# Side-chain preferences of a minibinder against GlbO

The target is GlbO, a bacterial group 2 truncated hemoglobin. Its binding site spans several helices and loops and mixes aromatic and aliphatic side chains with polar and charged ones. The binder is a helical miniprotein of 94 residues.

Target sequence: MGEDGPVGTPETFYDAVGGEETFRRIVGRFYEEVAKDEMLRALYPEEDLGPAEDRLRLFLMQYWGGPHTYSEQRGHPRLRMRHAPFVIGPLQRDAWLRCMRIAVDEAGIAEPYRTQLWEYLEMAANSMLNSFV

Starting binder: SIEGLSEEERRKLLLATLFTLNFKIIEYEEFKGDEEYEDYVAAVAGIIERFKAMIAELEAALSREEVEETERKFLETVERFGPPVEMAEAFPHV

A model of the two together, with the target as the first chain:
């Protein structure tokens, strides 16, 4: 991150796209779509989606150069892996990407940042598969 | 089957499968040798073998140029964004 500073200083991706407000719009809209999608909703615990929304928002903010809140709240990775018994196949990936496409397109992100964010999200979604079906 | 897919669809599937395989290899390496996770590691190893077989089938069904371009895009993407290990934590769990 050698791009912070006074007026005219290069920004992080996070700053360039509008900071926390933009990520709140993306993730909030994404989870609105998740709540309507019966297949995806079933992958999340029966509780309120709020905690999942918060974690994803904080992760994306941090990944793209924002505050490090996510890493301060993160649990042990192996514990999360042990509690992820869900089948994630192409149908789940496609539904996830469909919901995220809506959210990203509606967030008002300028090019080239919108395309860059989408490329990352697509890679991430594909990386999460654990089934051909 | 992949025979029903267009060339563009096959290329997209190859790219997606390369990302999946990359992440599963990372998972395998993280947990291998840990007796507590022996069954999980065996399941991941099985997934790795199935995805390798799918890649071989896709590479046989695409032109050499399309395979090379797709693999180049995969490598460039991984170099640019790094492994998505932390994104796995954001997928459904809590």
């Amino acid at each position: 991150m050698g791009e912070d500073g006074p007026v005219g200083t290069p920004e992080t991706f996070y700053d360039a796209v509008g900071g926390e407000e933009t990520f709140r719009r993306i993730v909030g809209r994404f989870y609105e779509e998740v709540a309507k999608d019966e297949m995806l909703r079933a992958l999340y615990p029966e509780e309120d989606l709020g905690p999942a929304e918060d974690r994803l928002r904080l992760f994306l903010m941090q990944y793209w150069g924002g505050p490090h809140t996510y890493s301060e709240q993160r649990g042990h990775p192996r514990l999360r892996m042990r509690h992820a018994p869900f089948v994630i196949g192409p149908l789940q990936r496609d539904a996830w990407l469909r919901c995220m496409r809506i959210a990203v397109d509606e967030a008002g992100i300028a090019e080239p940042y919108r395309t860059q964010l989408w490329e990352y999200l697509e890679m991430a979604a594909n990386s999460m598969l654990n089934s051909f079906v | 089957s992949i025979e029903g897919l267009s060339e563009e669809e096959r290329r997209k599937l190859l790219l997606a499968t390369l990302f999946t395989l990359n992440f599963k290899i990372i998972e395998y390496e993280e947990f291998k040798g840990d007796e507590e996770y022996e069954d999980y590691v065996a399941a991941v190893a099985g997934i790795i073998e199935r995805f390798k077989a799918m890649i071989a089938e896709l590479e046989a069904a695409l032109s050499r140029e399309e395979v090379e371009e797709t693999e180049r895009k995969f490598l460039e993407t991984v170099e640019r964004f790094g492994p998505p290990v932390e994104m796995a934590e954001a997928f459904p769990h809590v």

All structures and outcomes here come from computational prediction and assessment of the interface, not from measurement. Each step edits the working design, the best variant up to that point.

## Helix 4, the loops and helix 1

Looking at E36I+E86T, the predicted binding verdict is unfavorable. In the starting binder, loop residue E36 has no stable partner, while E86 in helix 4 rests against target F59. The variant cannot be placed reliably on the target, so the cost cannot be traced to either edit.

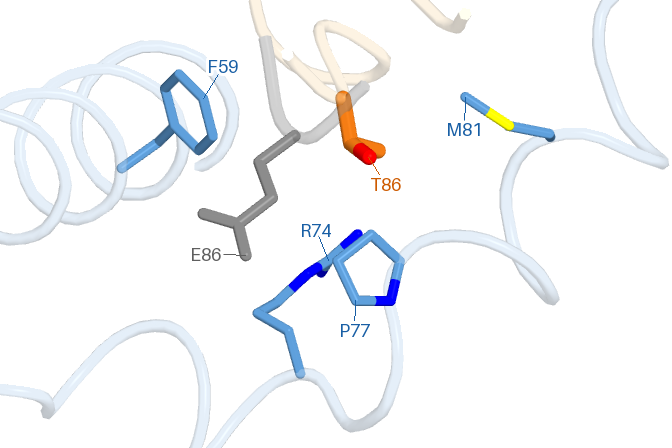
E86T is shown with target F59, R74, P77 and M81, the old side chain in gray, the new in orange and the target residues in blue. Only one of the repeated predictions is pictured each time, with dashes for its possible hydrogen bonds; some don't hold up in repeat predictions, and the text doesn't count them.

The expected effect of F81V on affinity is strongly detrimental. Binder F81, in the loop before helix 4, lies against target W64, Q116, E119, Y120 and M123, and its backbone hydrogen-bonds to Y63. With valine, no dependable binding mode emerges. The short, branched side chain probably cannot cover the surface that the ring does.

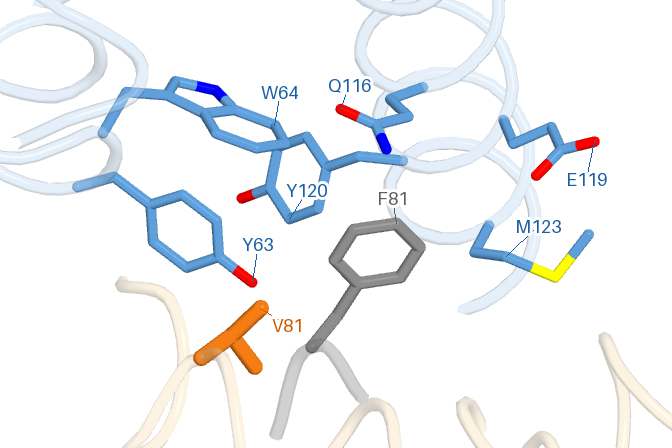
F81V is shown with target Y63, W64, Q116, E119, Y120 and M123.

With K24L+G82Y, the modelled association seems to deteriorate sharply. Binder K24 in helix 1 hydrogen-bonds to the backbone of target L129 and touches N130, while binder loop residue G82 only grazes target M123. Leucine cannot supply that bond, and tyrosine may crowd the loop, but the variant's position is too uncertain to support either explanation.

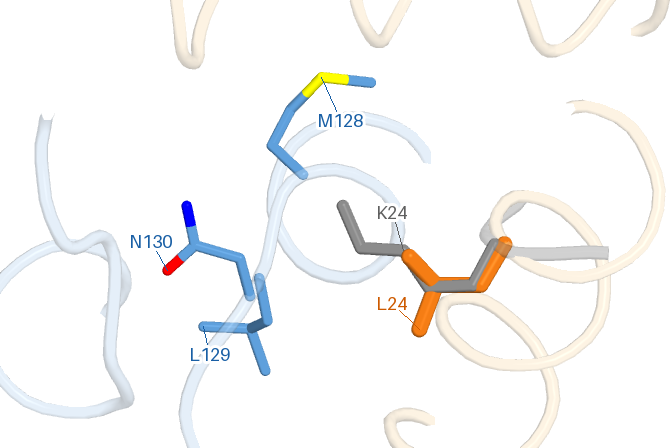
K24L is laid onto the earlier design's pose beside target M128, L129 and N130.

Edited by F19Y+P92K, the binder is predicted to bind about as strongly as before. In helix 1, Y19 keeps the contact with target M123 but loses N126. In helix 4, K92 trades proline's packing against target L43 and Y44 for contact with F86 and a backbone hydrogen bond to R55. These and other exchanges appear to cancel, and the edits are not kept.

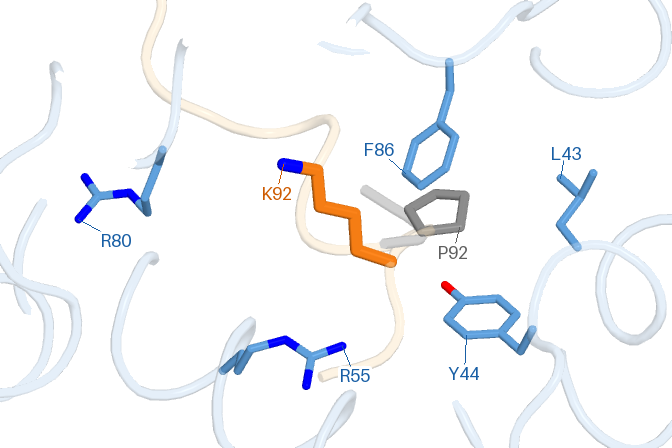
P92K is shown with target L43, Y44, R55, R80 and F86.

The F81N variant's computed grip on the target is far looser than before. The complex no longer has a well-defined arrangement. A small polar amide is presumably a poor substitute for a phenyl ring against target W64, Y120 and M123, in keeping with the need for nonpolar bulk that valine suggests.

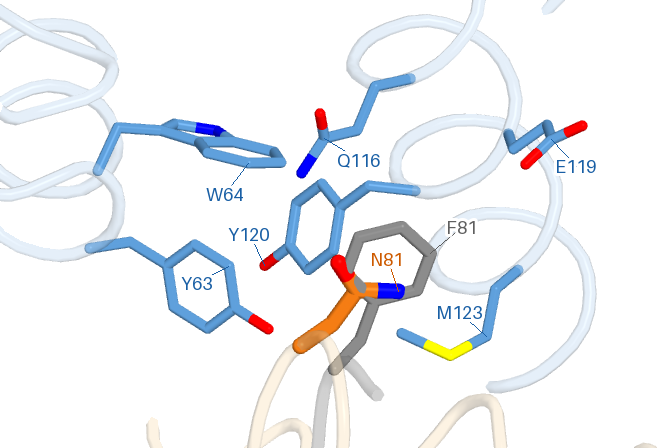
F81N is shown with target Y63, W64, Q116, E119, Y120 and M123.

In the prediction, G82A+E89K renders the binder less sticky toward the target. Binder E89 in helix 4 hydrogen-bonds to target Y70 and forms a salt bridge with R74. Lysine reverses that charge, while alanine restricts the loop at binder position 82. No reliable placement results, and the two effects cannot be separated. The starting binder remains the working design.

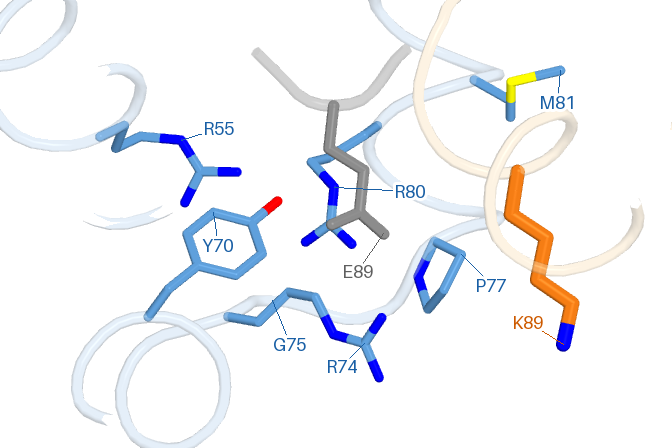
E89K is laid onto the earlier design's pose near target R55, Y70, R74 and P77.

Looking at T20A, the predicted binding verdict is strongly favorable. Binder T20 in helix 1 hydrogen-bonds to the backbone of target N126 and touches L129; alanine keeps only the L129 contact. Binder Y37 and Y40 also lose their contacts with target R78 and M81, respectively. These losses do not explain the gain, although a smaller side chain may let the helix seat more comfortably. T20A enters the working design.

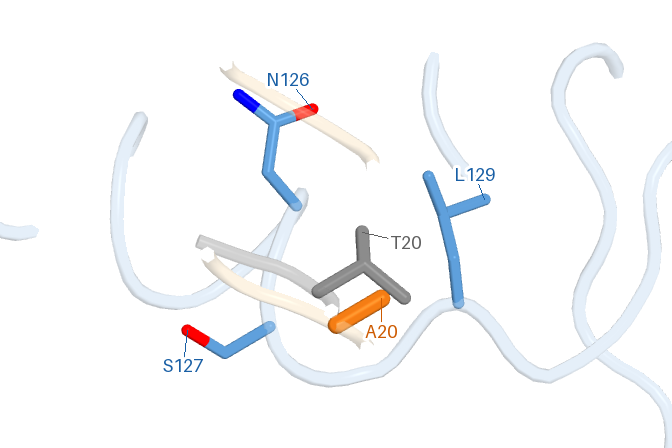
T20A is shown with target N126, S127 and L129.

## Aromatic and charged contacts around helix 4

The expected effect of A16L+F91E on affinity is strongly detrimental. In helix 1, L16 adds target R93 and L129 to the existing N126 contact. In helix 4, E91 touches target M128 where phenylalanine met W96, and binder M87 loses target F59 and W96. A carboxylate in this nonpolar patch is a plausible cause, though the leucine may contribute.

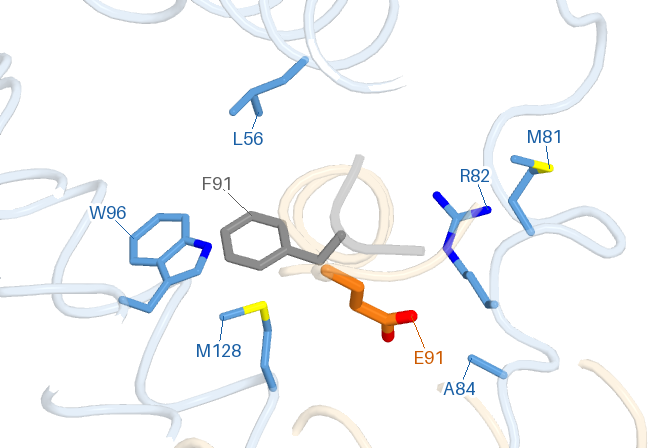
F91E is shown with target L56, M81, R82, A84, W96 and M128.

With R80K+E86D, the modelled association seems to hold. Both edits conserve charge. Binder K80 in helix 3 maintains the salt bridge to target E119, and binder D86 still lies against target F59 and Y70. The aspartate adds a salt bridge to target R80, but the pair brings no net benefit and is not retained.

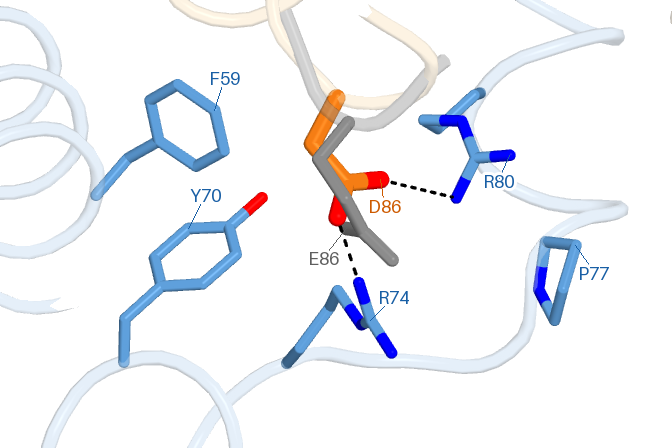
E86D is shown with target F59, Y70, R74, P77 and R80.

Edited by Y37Q+V94F, the binder is predicted to bind much less strongly. In the working design, loop residue Y37 has no persistent target contact, and the terminal V94 only brushes target F86 and I88. The variant has no trustworthy placement, and such sparse contacts do not account for so large a loss.

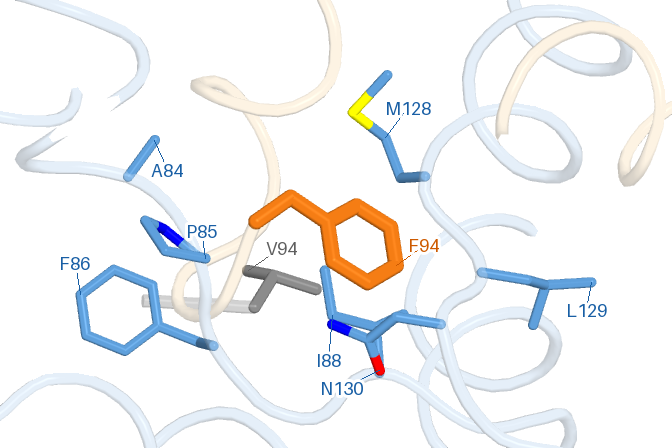
V94F is laid onto the earlier design's pose near target A84, P85, F86 and I88.

The F81S variant's computed grip on the target is far looser than before. Serine removes the ring that lies against target W64, E119, Y120 and M123, and the binding mode again becomes uncertain. Serine could in principle make the same backbone hydrogen bond to target Y63, so the missing side-chain packing is the likelier cause.

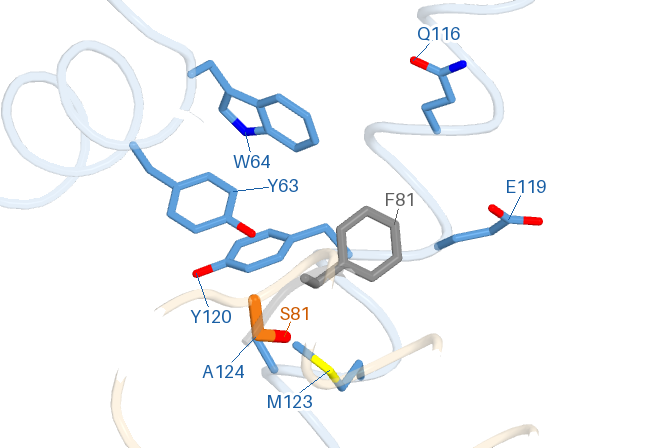
F81S is laid onto the earlier design's pose near target Y63, W64, E119, Y120 and M123.

In the prediction, E89K+P92F renders the binder stickier toward the target. Binder position 89 leaves target Y70 to lie along P77, R78 and L79, hydrogen-bonding to the P77 backbone. Binder F92 settles against target F86, which proline hardly reached. Elsewhere, binder M87 and A90 gain target L121 and Y70, respectively. Added nonpolar contact may help, but neither edit is tested alone. Both join T20A in the working design.

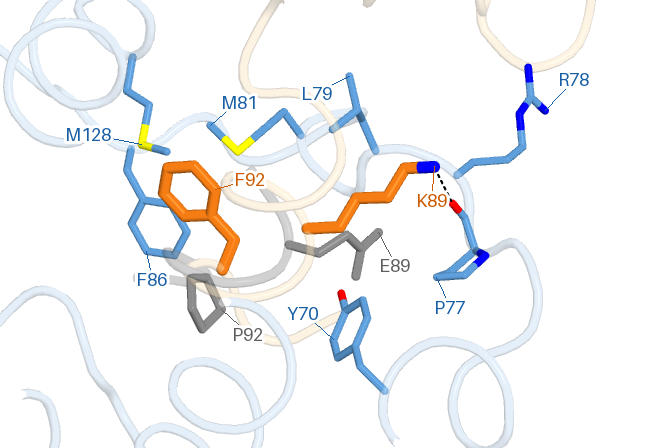
E89K+P92F is shown with target Y70, P77, R78, L79, M81, F86 and M128.

## Helix 1 and the segments flanking helix 4

Looking at E30Y+F81H, the predicted binding verdict is strongly unfavorable. Binder E30 in helix 1 forms a salt bridge with target R78 and hydrogen bonds with R78 and L79, whereas Y30 finds no lasting partner. Binder H81 hydrogen-bonds to target Y63 and touches M123, but loses W64, E119 and Y120. The binder also shifts on the target, and either set of losses could be responsible.

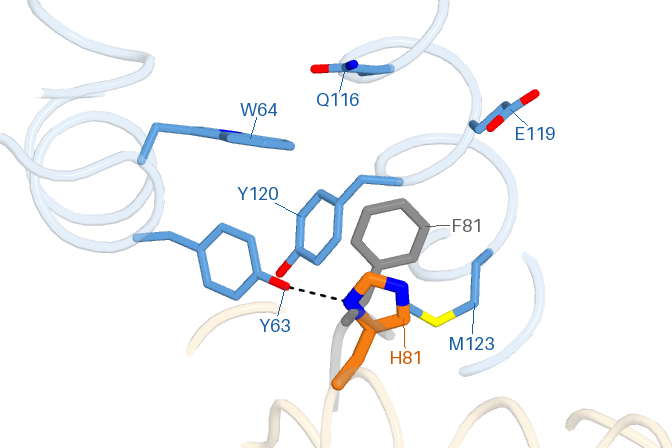
F81H is shown with target Y63, W64, Q116, E119, Y120 and M123.

The expected effect of A20F+H93K on affinity is strongly detrimental. Binder A20 sits against target L129, and H93 in the binder's tail hydrogen-bonds to target E46 and R55. The variant cannot be positioned with confidence. Crowding at position 20 would fit the advantage of alanine over threonine, but lysine near target R55 may also be costly.

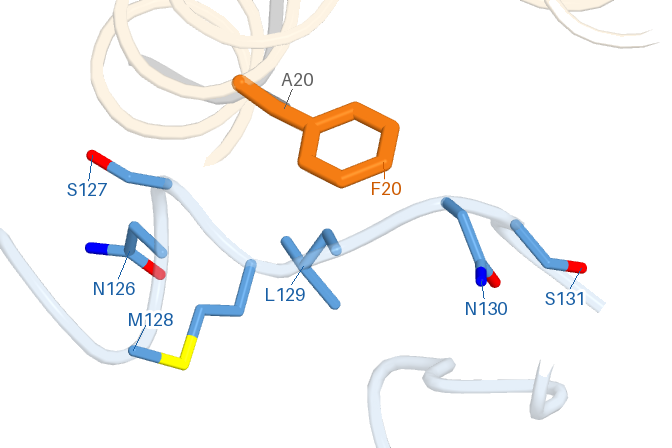
A20F is laid onto the earlier design's pose beside target N126, S127, M128, L129, N130 and S131.

With G82P+K89E, the modelled association seems to improve. Where glycine only skimmed target M123, P82 makes a backbone hydrogen bond to Y63, and binder P83 and P84 gain target M123 and F59, respectively. The restored E89 leaves the target loop at P77 and recovers its hydrogen bond to Y70 and salt bridge with R74. Proline may stiffen the binder loop in a useful shape, although its share of the gain is unknown. Both edits are carried forward.

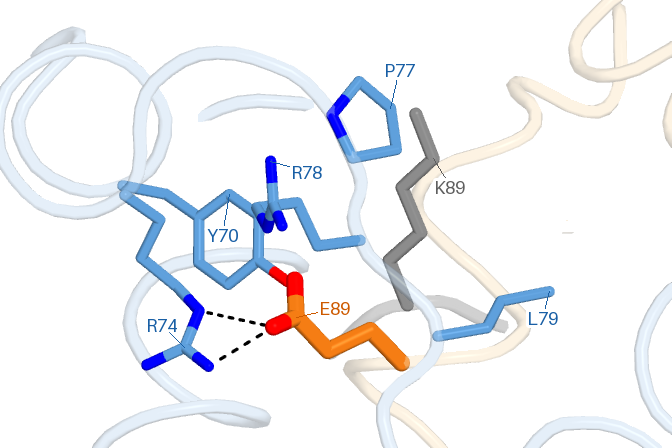
K89E is shown with target Y70, R74, P77, R78 and L79.

## The helix 1 face near target M123 and N126

Edited by A16T, the binder is predicted to bind about as strongly as before. T16 keeps target N126 and reaches F132, while binder E36 gains a salt bridge with target R82 and binder A20 regains target L129. The added contacts yield no evident advantage, and the working design keeps alanine.

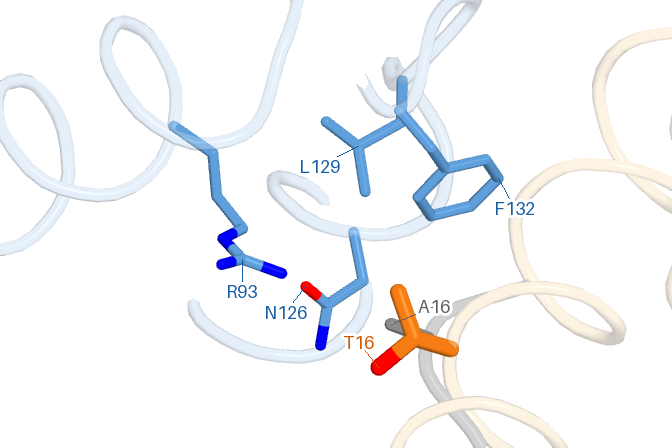
A16T is shown with target R93, N126, L129 and F132.

The F19P variant's computed grip on the target is neither appreciably tighter nor looser than before. P19 retains target N126 and gives up M123, and binder Y37 gains a hydrogen bond to the backbone of target L79. Proline usually strains a helix, so this tolerance is unexpected and suggests that the ring at position 19 contributes little. The edit is not adopted.

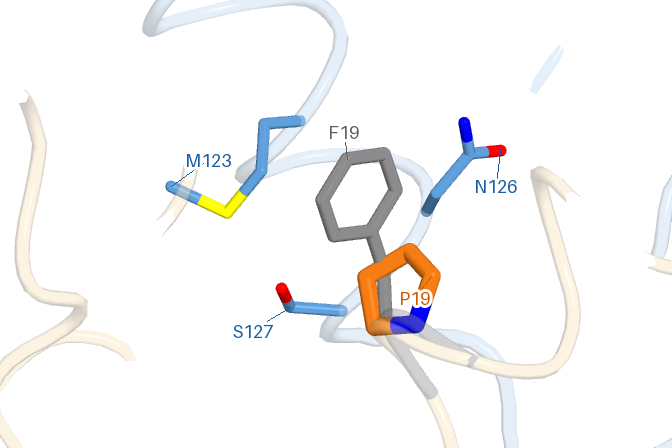
F19P is shown with target M123, N126 and S127.

In the prediction, F19M+F81L renders the binder much less sticky toward the target. M19 preserves the contacts with target M123 and N126. L81 keeps target E119 and Y120 but loses W64, and binder M87 and F91 both lose target Y120. The earlier steps make position 81 the likelier source, suggesting that hydrophobicity alone is insufficient there, though this pair does not isolate it.

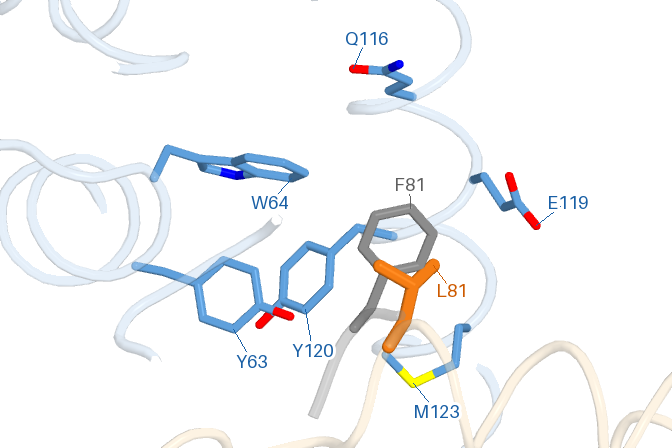
F81L is shown with target Y63, W64, Q116, E119, Y120 and M123.

## The whole interface

The best design of the series carries T20A+G82P+P92F, with E89 as in the starting binder. It is predicted to bind far better than the start, and its interface is modelled with confidence.

Final binder: SIEGLSEEERRKLLLATLFALNFKIIEYEEFKGDEEYEDYVAAVAGIIERFKAMIAELEAALSREEVEETERKFLETVERFPPPVEMAEAFFHV

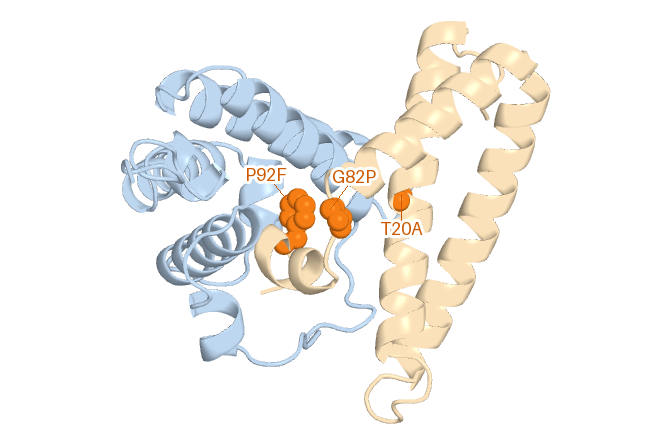
The final complex is shown with the target in pale blue, the binder in pale orange and the side chains that differ from the start as orange spheres.

The predictions most clearly favor phenylalanine at binder position 81, against target W64, E119 and Y120, and a small side chain at position 20. Valine, asparagine and serine at 81 each carry a large predicted cost, as do pairs containing histidine or leucine. At 20, alanine is strongly preferred to threonine despite a lost hydrogen bond, and a pair containing phenylalanine fares much worse.

In helix 4, the favored design presents nonpolar M87, F91 and F92 to a surface that includes target F59, W96, Y120 and M128. Proline at binder position 82 and phenylalanine at 92 are each supported only as part of a pair. Around this core, a positive side chain at binder position 80 meets target E119, an acidic one at 86 lies against target F59 and Y70, and E89 pairs with target R74, although lysine at 89 also appears in an improved variant.

Binder positions 16 and 19 tolerate some variation without predicted gain. Paired edits advise caution about placing a charge at 91 or removing the polar side chains of binder K24, E30 and H93. Overall, the predictions favor preserving the aromatic packing and keeping position 20 small over simply adding contacts.